User: The binder covers a patch of beta strands and adjoining loops on a MoaF-like domain-containing protein. How are substitutions in this helical minibinder judged?

Target: MNASTRRPPFAGKTFEVRYDGLTALNAYDEDGRHMRYAITDGPYAGATGEVEYTWQPVAADTYAIAWQEADRATVVHIDDFAAGTSRTFFTAASLDFHRLDGSLRAV

Starting binder: SMEDALREIEAYIDYMKREFPDKAEALEAAKGAFRRAVQRRGAGAEELLKMARNFAGFLREVGLSKKARKDFYRELRRAILANA

Predicted starting complex, target first:
């Protein structure tokens, strides 16, 4: 595979993810390496950030997308772009572990 | 009041949705964030200014020009401060 096949199909697109108590916009850069987010609902609404992510396909239209925040919190999404579902495994810097299930849609 | 600021913020975001229809859903999500901050959390001017700066920065990633982002922040800041 050459360099063009290393970018995921969601690169260059923005998605809204909705979980109970947390809604965010995730804007994936065209480079296939950076994602920027804005939290739009929940206790941290108004916060933004930028991460460098890794990804791999895990099924048709489903990708594992993982990153670490600046405070070393670790996030793994399992996102099904066809079904519009998102599952997130989040380990906070405190080592508290959270599982979030919700929806995903292009915006 | 921050309710008055919110009305001006929402009006400006609605204008931006017309100017940038391919970004309308992202702008609508930002509008919802401002609405909830004022109406559910009682956000004051300082919090709304921080949100305006953060969303202006984020709008770069959804493809808005530097001019549009500067105008977004300037207008929202004006509305917030005028109604503080």
């Amino acid at each position: 595979m050459n360099a063009s096949t290393r970018r995921p199909p969601f690169a260059g697109k923005t998605f809204e993810v909705r979980y109970d108590g947390l809604t965010a916009l995730n804007a994936y850069d065209e480079d296939g390496r950076h994602m920027r987010y804005a939290i739009t609902d929940g206790p941290y609404a108004g916060a933004t950030g930028e991460v460098e992510y890794t990804w791999q396909p895990v099924a048709a239209d489903t990708y594992a997308i993982a990153w670490q925040e600046a405070d070393r919190a670790t996030v793994v999404h399992i996102d099904d772009f066809a079904a519009g579902t998102s599952r997130t495994f989040f380990t906070a810097a405190s080592l508290d572990f959270h599982r979030l299930d919700g929806s995903l849609r292009a915006v | 009041s921050m309710e008055d600021a919110l009305r001006e913020i929402e009006a400006y975001i609605d204008y931006m949705k017309r100017e940038f229809p391919d970004k309308a859903e992202a702008l609508e999500a930002a509008k919802g964030a401002f609405r909830r901050a004022v109406q559910r959390r009682g956000a004051g001017a300082e919090e709304l200014l921080k949100m305006a700066r953060n969303f202006a920065g984020f709008l770069r990633e959804v493809g808005l020009s530097k001019k549009a982002r500067k105008d977004f922040y300037r207008e929202l800041r004006r509305a917030i401060l005028a109604n503080a």

Model: Each design is compared with the running best, initially the starting binder. All structures and binding outcomes are computed predictions, not measurements.

User: The binder's Phe55, on helix 3, rests against target Ala38, Thr40 and Gly46. Can proline in place of Phe55 out-bind the running best?

Model: No, it is predicted to fall far short. No reliable pose emerges, probably because proline removes the aromatic ring and disrupts the helix.

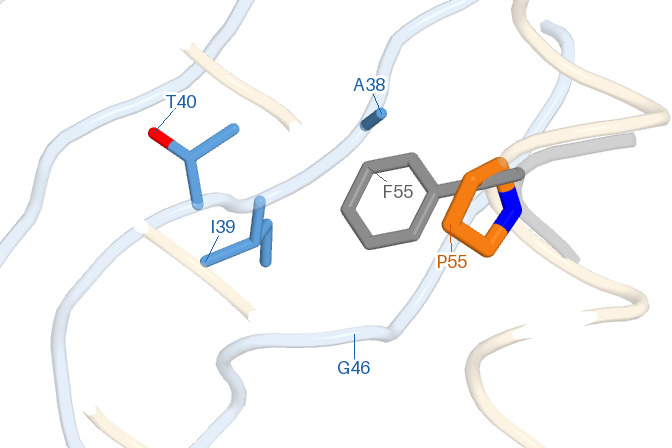
Proline (orange) in place of Phe55 (gray), overlaid on the earlier pose near target Ala38, Thr40 and Gly46 (blue). Only one of the repeated predictions is pictured each time, with dashes for its possible hydrogen bonds; the text counts only contacts that most of the models share.

User: Take serine in place of Ala26, arginine in place of Ala33 and leucine in place of Glu61. The old residues respectively graze target Leu25, contact target Thr40 and salt-bridge target Arg36. Improvement or liability?

Model: A large predicted liability, with no dependable pose. Arginine may crowd target Thr40, but the three effects can't be separated.

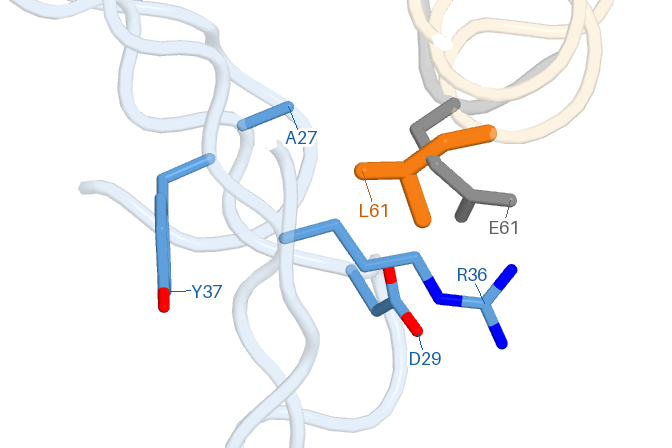
Leucine in place of Glu61, overlaid on the earlier pose near target Asp29 and Arg36.

User: On helix 3, Met51 lies against target Gly46. Is serine in place of Met51 worth pursuing?

Model: No, it is expected to bind worse. Its placement is uncertain; serine is probably too short to cover the backbone that glycine leaves exposed.

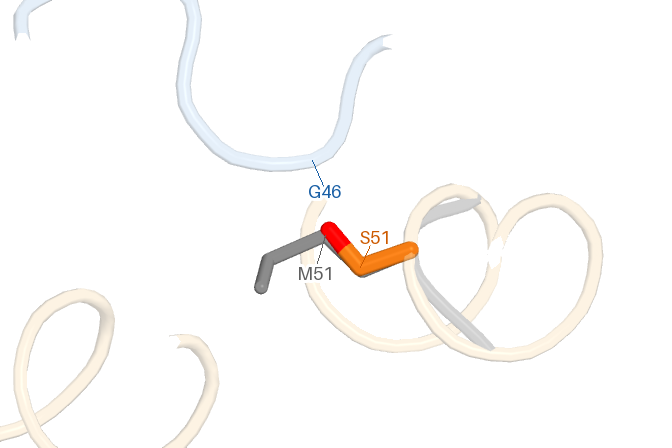
Serine in place of Met51, overlaid on the earlier pose near target Gly46.

User: On helix 2, Ala26 just brushes target Leu25. Gain, loss or no change from valine in place of Ala26?

Model: A large predicted gain, making this the running best. Valine meets target Val107, so its branched, nonpolar side chain likely fills space alanine leaves empty.

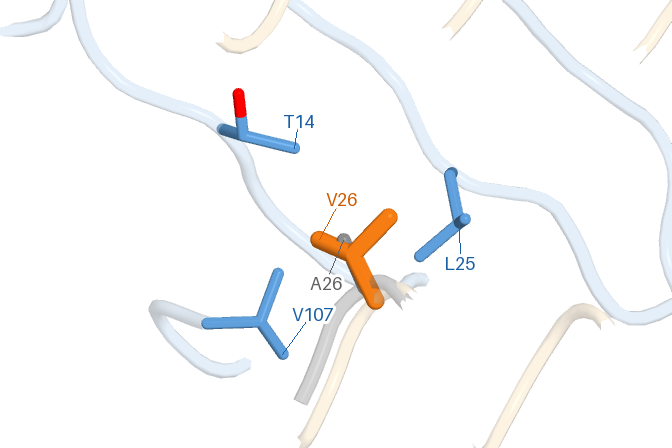
Valine in place of Ala26, near target Leu25 and Val107.

User: Arg41, on helix 2, skims target loop residues Gly42 and Ala45. Can leucine in place of Arg41 beat the running best?

Model: No, its modelled binding is far weaker. Leucine makes no lasting target contact, though losing such light contacts hardly explains so large a drop.

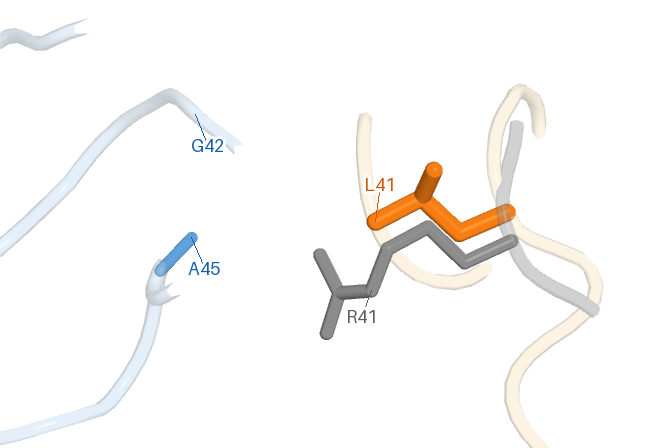
Leucine in place of Arg41, near target Gly42 and Ala45.

User: Asn54, on helix 3, hydrogen-bonds to the target's Gly46 backbone and leans on its Thr48. Does arginine in place of Asn54 help, or is it a liability?

Model: It's a serious liability in the prediction. Arginine only grazes target Gly46, Ala47 and Thr48, and is probably too long to reproduce that hydrogen bond.

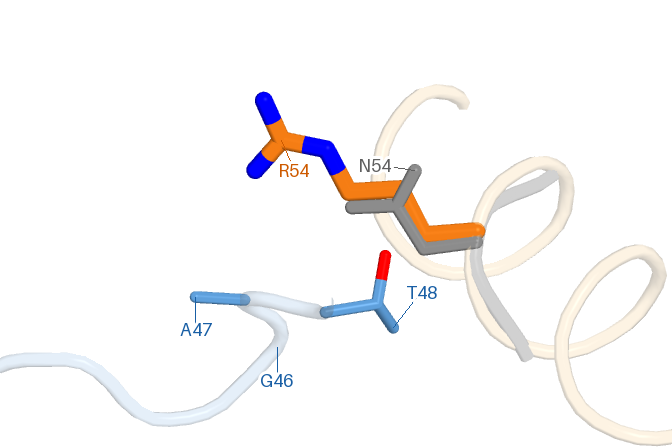
Arginine in place of Asn54, near target Gly46, Ala47 and Thr48.

User: Phe58, on helix 3, covers target Leu25, Ala27, Tyr37 and Ala38. Is aspartate in place of Phe58 worth pursuing?

Model: No, predicted binding is much worse, without a settled pose. A small, charged side chain presumably cannot replace a ring on this largely nonpolar patch.

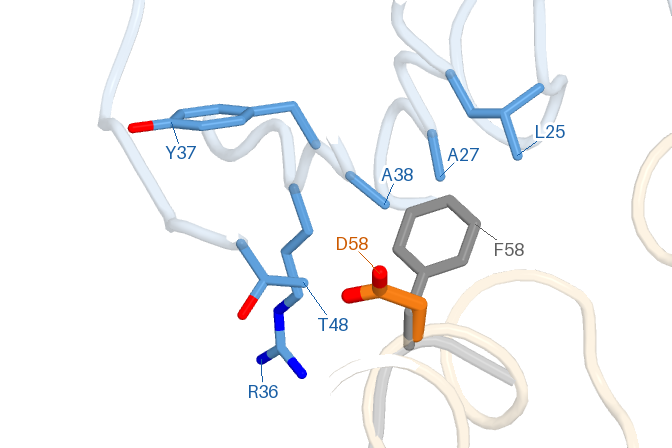
Aspartate in place of Phe58, overlaid on the earlier pose near target Leu25, Ala27, Tyr37 and Ala38.

User: Gain, loss or no change from tryptophan in place of Arg41, which skims target Gly42 and Ala45?

Model: A predicted loss, although the ring settles against target Gly42. Since leucine also loses, this position may prefer a charged, flexible side chain.

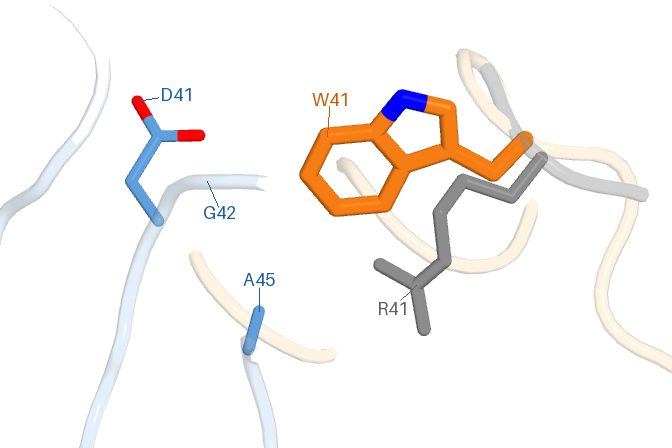
Tryptophan in place of Arg41, near target Asp41, Gly42 and Ala45.

User: Can tyrosine in place of Phe55, the ring over target Ala38, Thr40 and Gly46, out-bind the running best?

Model: Yes, it is predicted to, and it becomes the running best. Tyrosine keeps contact with target Ala38 and Gly46 and hydrogen-bonds to the target backbone at Ile39 and Gly46. Its hydroxyl likely satisfies polar groups that phenylalanine cannot.

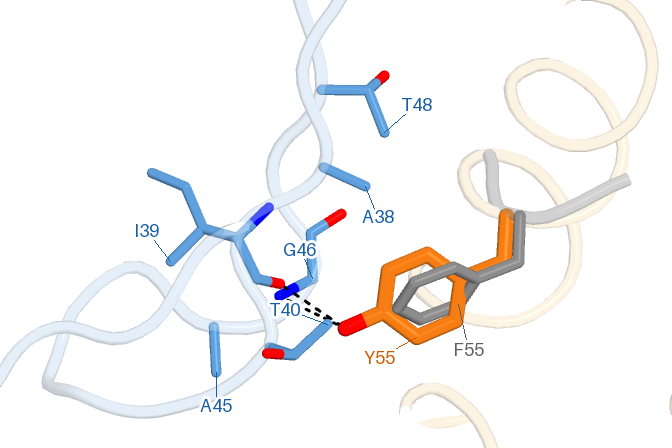
Tyrosine in place of Phe55, near target Ala38, Ile39 and Gly46.

User: Consider lysine in place of Glu25, with glutamine in place of both Met51 and Tyr55. The glutamate salt-bridges target Arg105, and the other two contact target Gly46. Improvement or liability?

Model: A major computed liability, with no trustworthy pose. Lysine may repel target Arg105 and the glutamines may sacrifice packing, but no single cause is isolated.

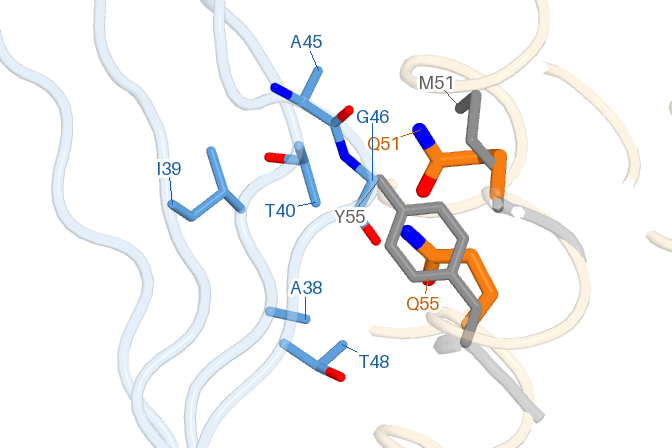
Glutamine in place of Met51 and Tyr55, overlaid on the earlier pose near target Ala38, Ile39 and Gly46.

User: Is tyrosine in place of Asn54, which hydrogen-bonds to target Gly46, worth pursuing?

Model: No, it is expected to bind far worse, and its pose is unresolved. As with arginine, the site seems to need a compact polar side chain.

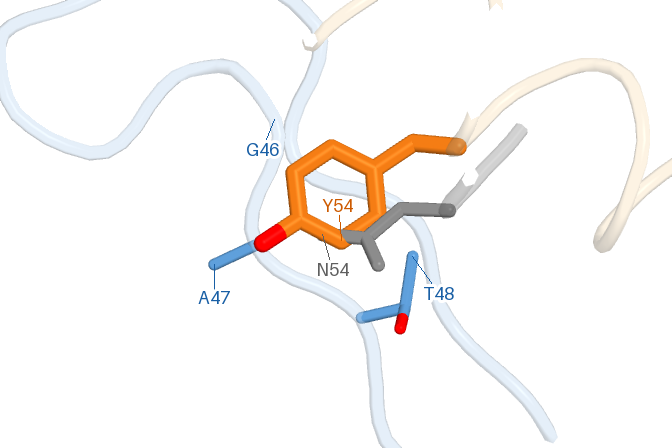
Tyrosine in place of Asn54, near target Gly46, Ala47 and Thr48.

User: Take tryptophan in place of Glu25, valine in place of Ala29 and phenylalanine in place of Arg40, all on helix 2. The originals respectively pair with target Arg105, contact target Leu25 and brush target Asp41. Gain, loss or no change?

Model: A large predicted loss, with no convincing pose. The missing salt bridge and added bulk could both contribute.

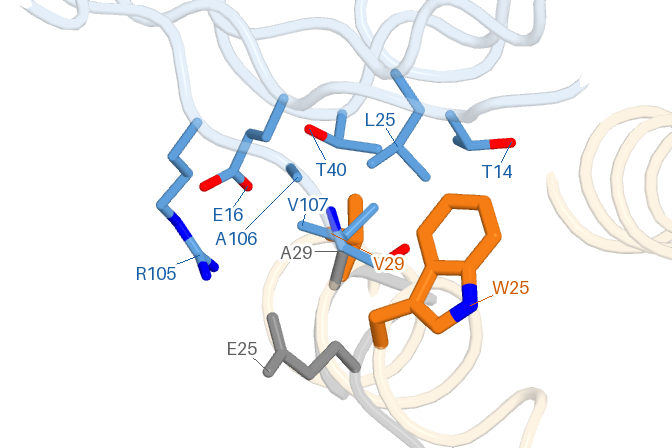
Tryptophan in place of Glu25 and valine in place of Ala29, overlaid on the earlier pose near target Leu25, Arg105 and Val107.

User: Suppose there is tyrosine in place of Glu25, threonine in place of Ala33 and tyrosine in place of binder Arg36. The glutamate pairs with target Arg105 and the alanine meets target Thr40, while the arginine bonds to that threonine's backbone and salt-bridges target Asp41. Can this design out-bind the running best?

Model: No, it falls far short in the prediction and finds no clear pose. Removing two salt bridges is a plausible cause, though the blame can't be divided.

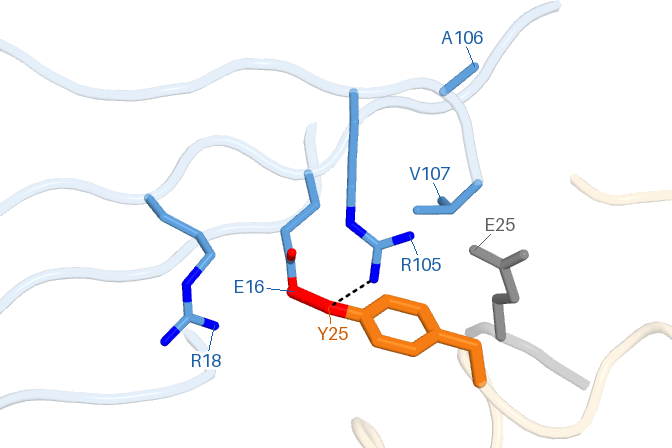
Tyrosine in place of Glu25, near target Arg105 and Val107.

User: Lys70, on helix 4, has no persistent target contact. Does arginine in place of Lys70 help or hurt?

Model: Neither; it is predicted to be about neutral, so lysine stays. Arginine likewise sits clear of the target, which probably explains the tie.

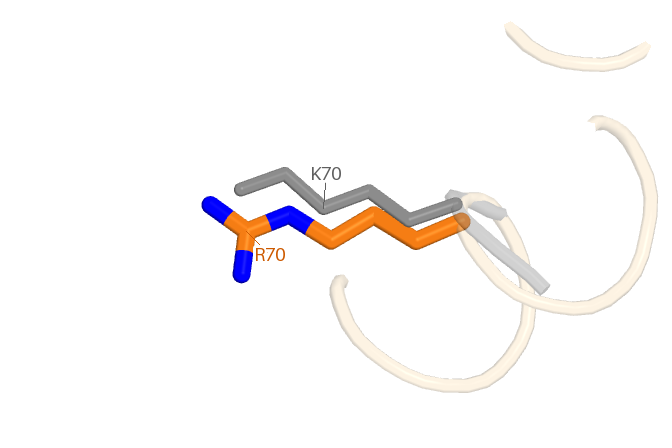
Arginine in place of Lys70, with no target residue close enough to draw.

User: Ala30, on helix 2, also lacks a stable target contact. Is isoleucine in place of Ala30 worth pursuing?

Model: Yes, modelled binding improves, making this the running best. Isoleucine brushes target Leu25, and binder Tyr55 now meets target Thr40. The extra nonpolar bulk may adjust how the helices sit.

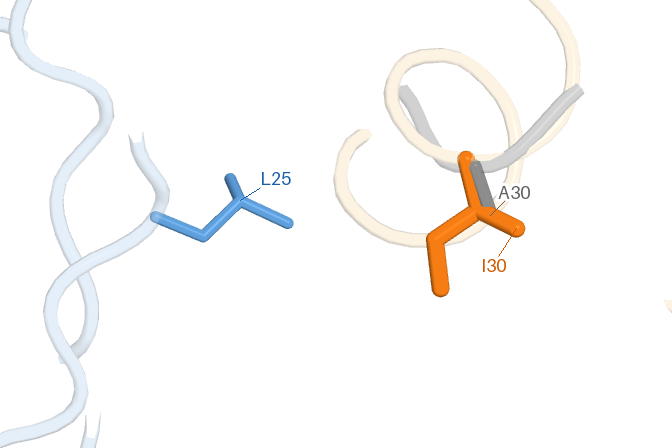
Isoleucine in place of Ala30, near target Leu25.

User: Take leucine in place of Ile30, alanine in place of Glu61 and isoleucine in place of Val62. Binder Ile30 brushes target Leu25, Glu61 salt-bridges target Arg36 but lies near target Asp29, and Val62 rests on target Thr14. Gain, loss or no change?

Model: A predicted gain, and all three carry forward. Leucine grazes target Leu25 and Thr40, alanine still contacts target Arg36, and isoleucine skims target Thr14 and Ala27. Binder Tyr55 trades target Thr40 for Thr48. Less repulsion from target Asp29 may offset the lost salt bridge, but no substitution earns credit alone.

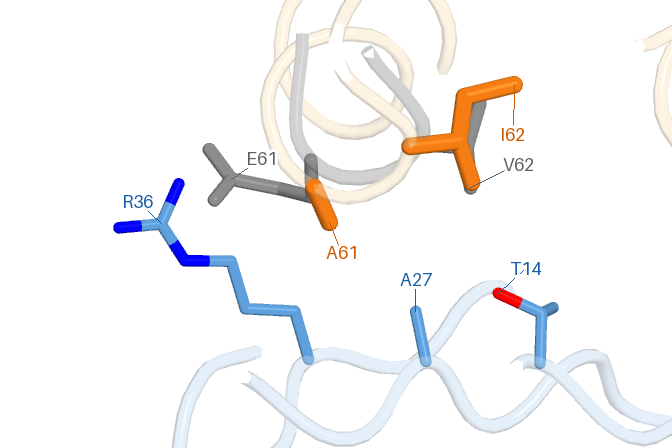
Alanine in place of Glu61 and isoleucine in place of Val62, near target Thr14, Ala27 and Arg36.

User: Binder Ala29 sits against target Leu25. Can lysine in place of Ala29 out-bind the running best?

Model: No, the prediction is roughly a tie, so alanine stays. Lysine keeps that contact and salt-bridges target Glu16, but repulsion from nearby target Arg18 and Arg105 may cancel the benefit.

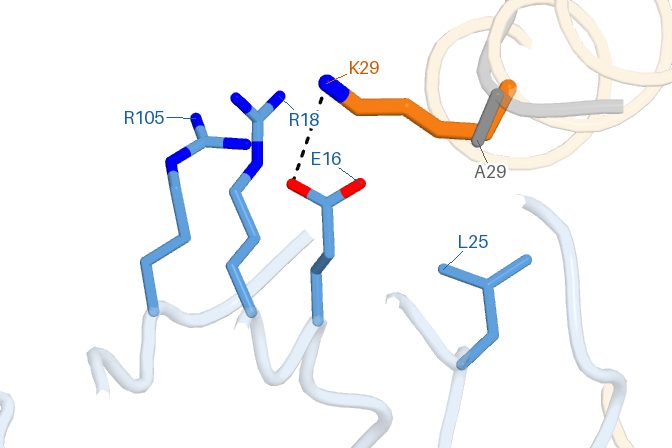
Lysine in place of Ala29, near target Glu16, Arg18, Leu25 and Arg105.

User: Which design is best overall?

Model: The one carrying Val26, Leu30, Tyr55, Ala61 and Ile62. Its interface is confidently modelled, and its predicted binding far exceeds the starting binder's.

Sequence: SMEDALREIEAYIDYMKREFPDKAEVLEALKGAFRRAVQRRGAGAEELLKMARNYAGFLRAIGLSKKARKDFYRELRRAILANA

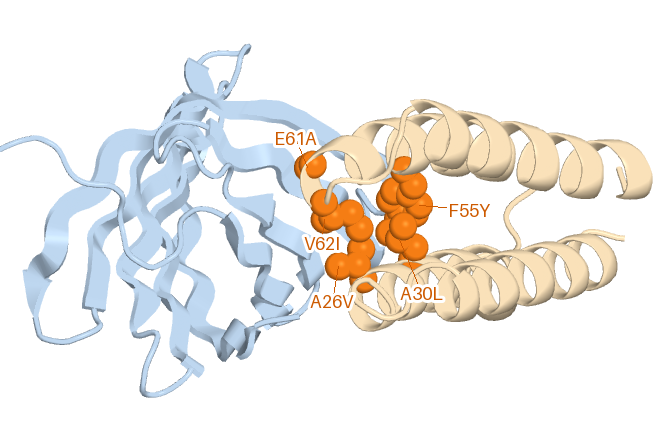
The whole complex, with the target pale blue, the binder pale orange and side chains that differ from the start as orange spheres.

User: What does this target want from a binder?

Model: On binder helix 3, the predictions favor Phe58 over the nonpolar strand patch, Tyr55 for packing plus backbone hydrogen bonds, and compact Asn54 bonded to target Gly46. Methionine is preferred to serine at position 51.

On helix 2, they favor moderate nonpolar bulk at positions 26 and 30, and arginine over leucine or tryptophan at 41. The best design also keeps small Ala29 and Ala33, along with salt bridges from binder Glu25 to target Arg105 and from binder Arg36 to target Asp41, although the losses at these four positions all come from combined substitutions.

The predictions argue against proline at binder position 55, aspartate at 58, and long or bulky side chains at 54.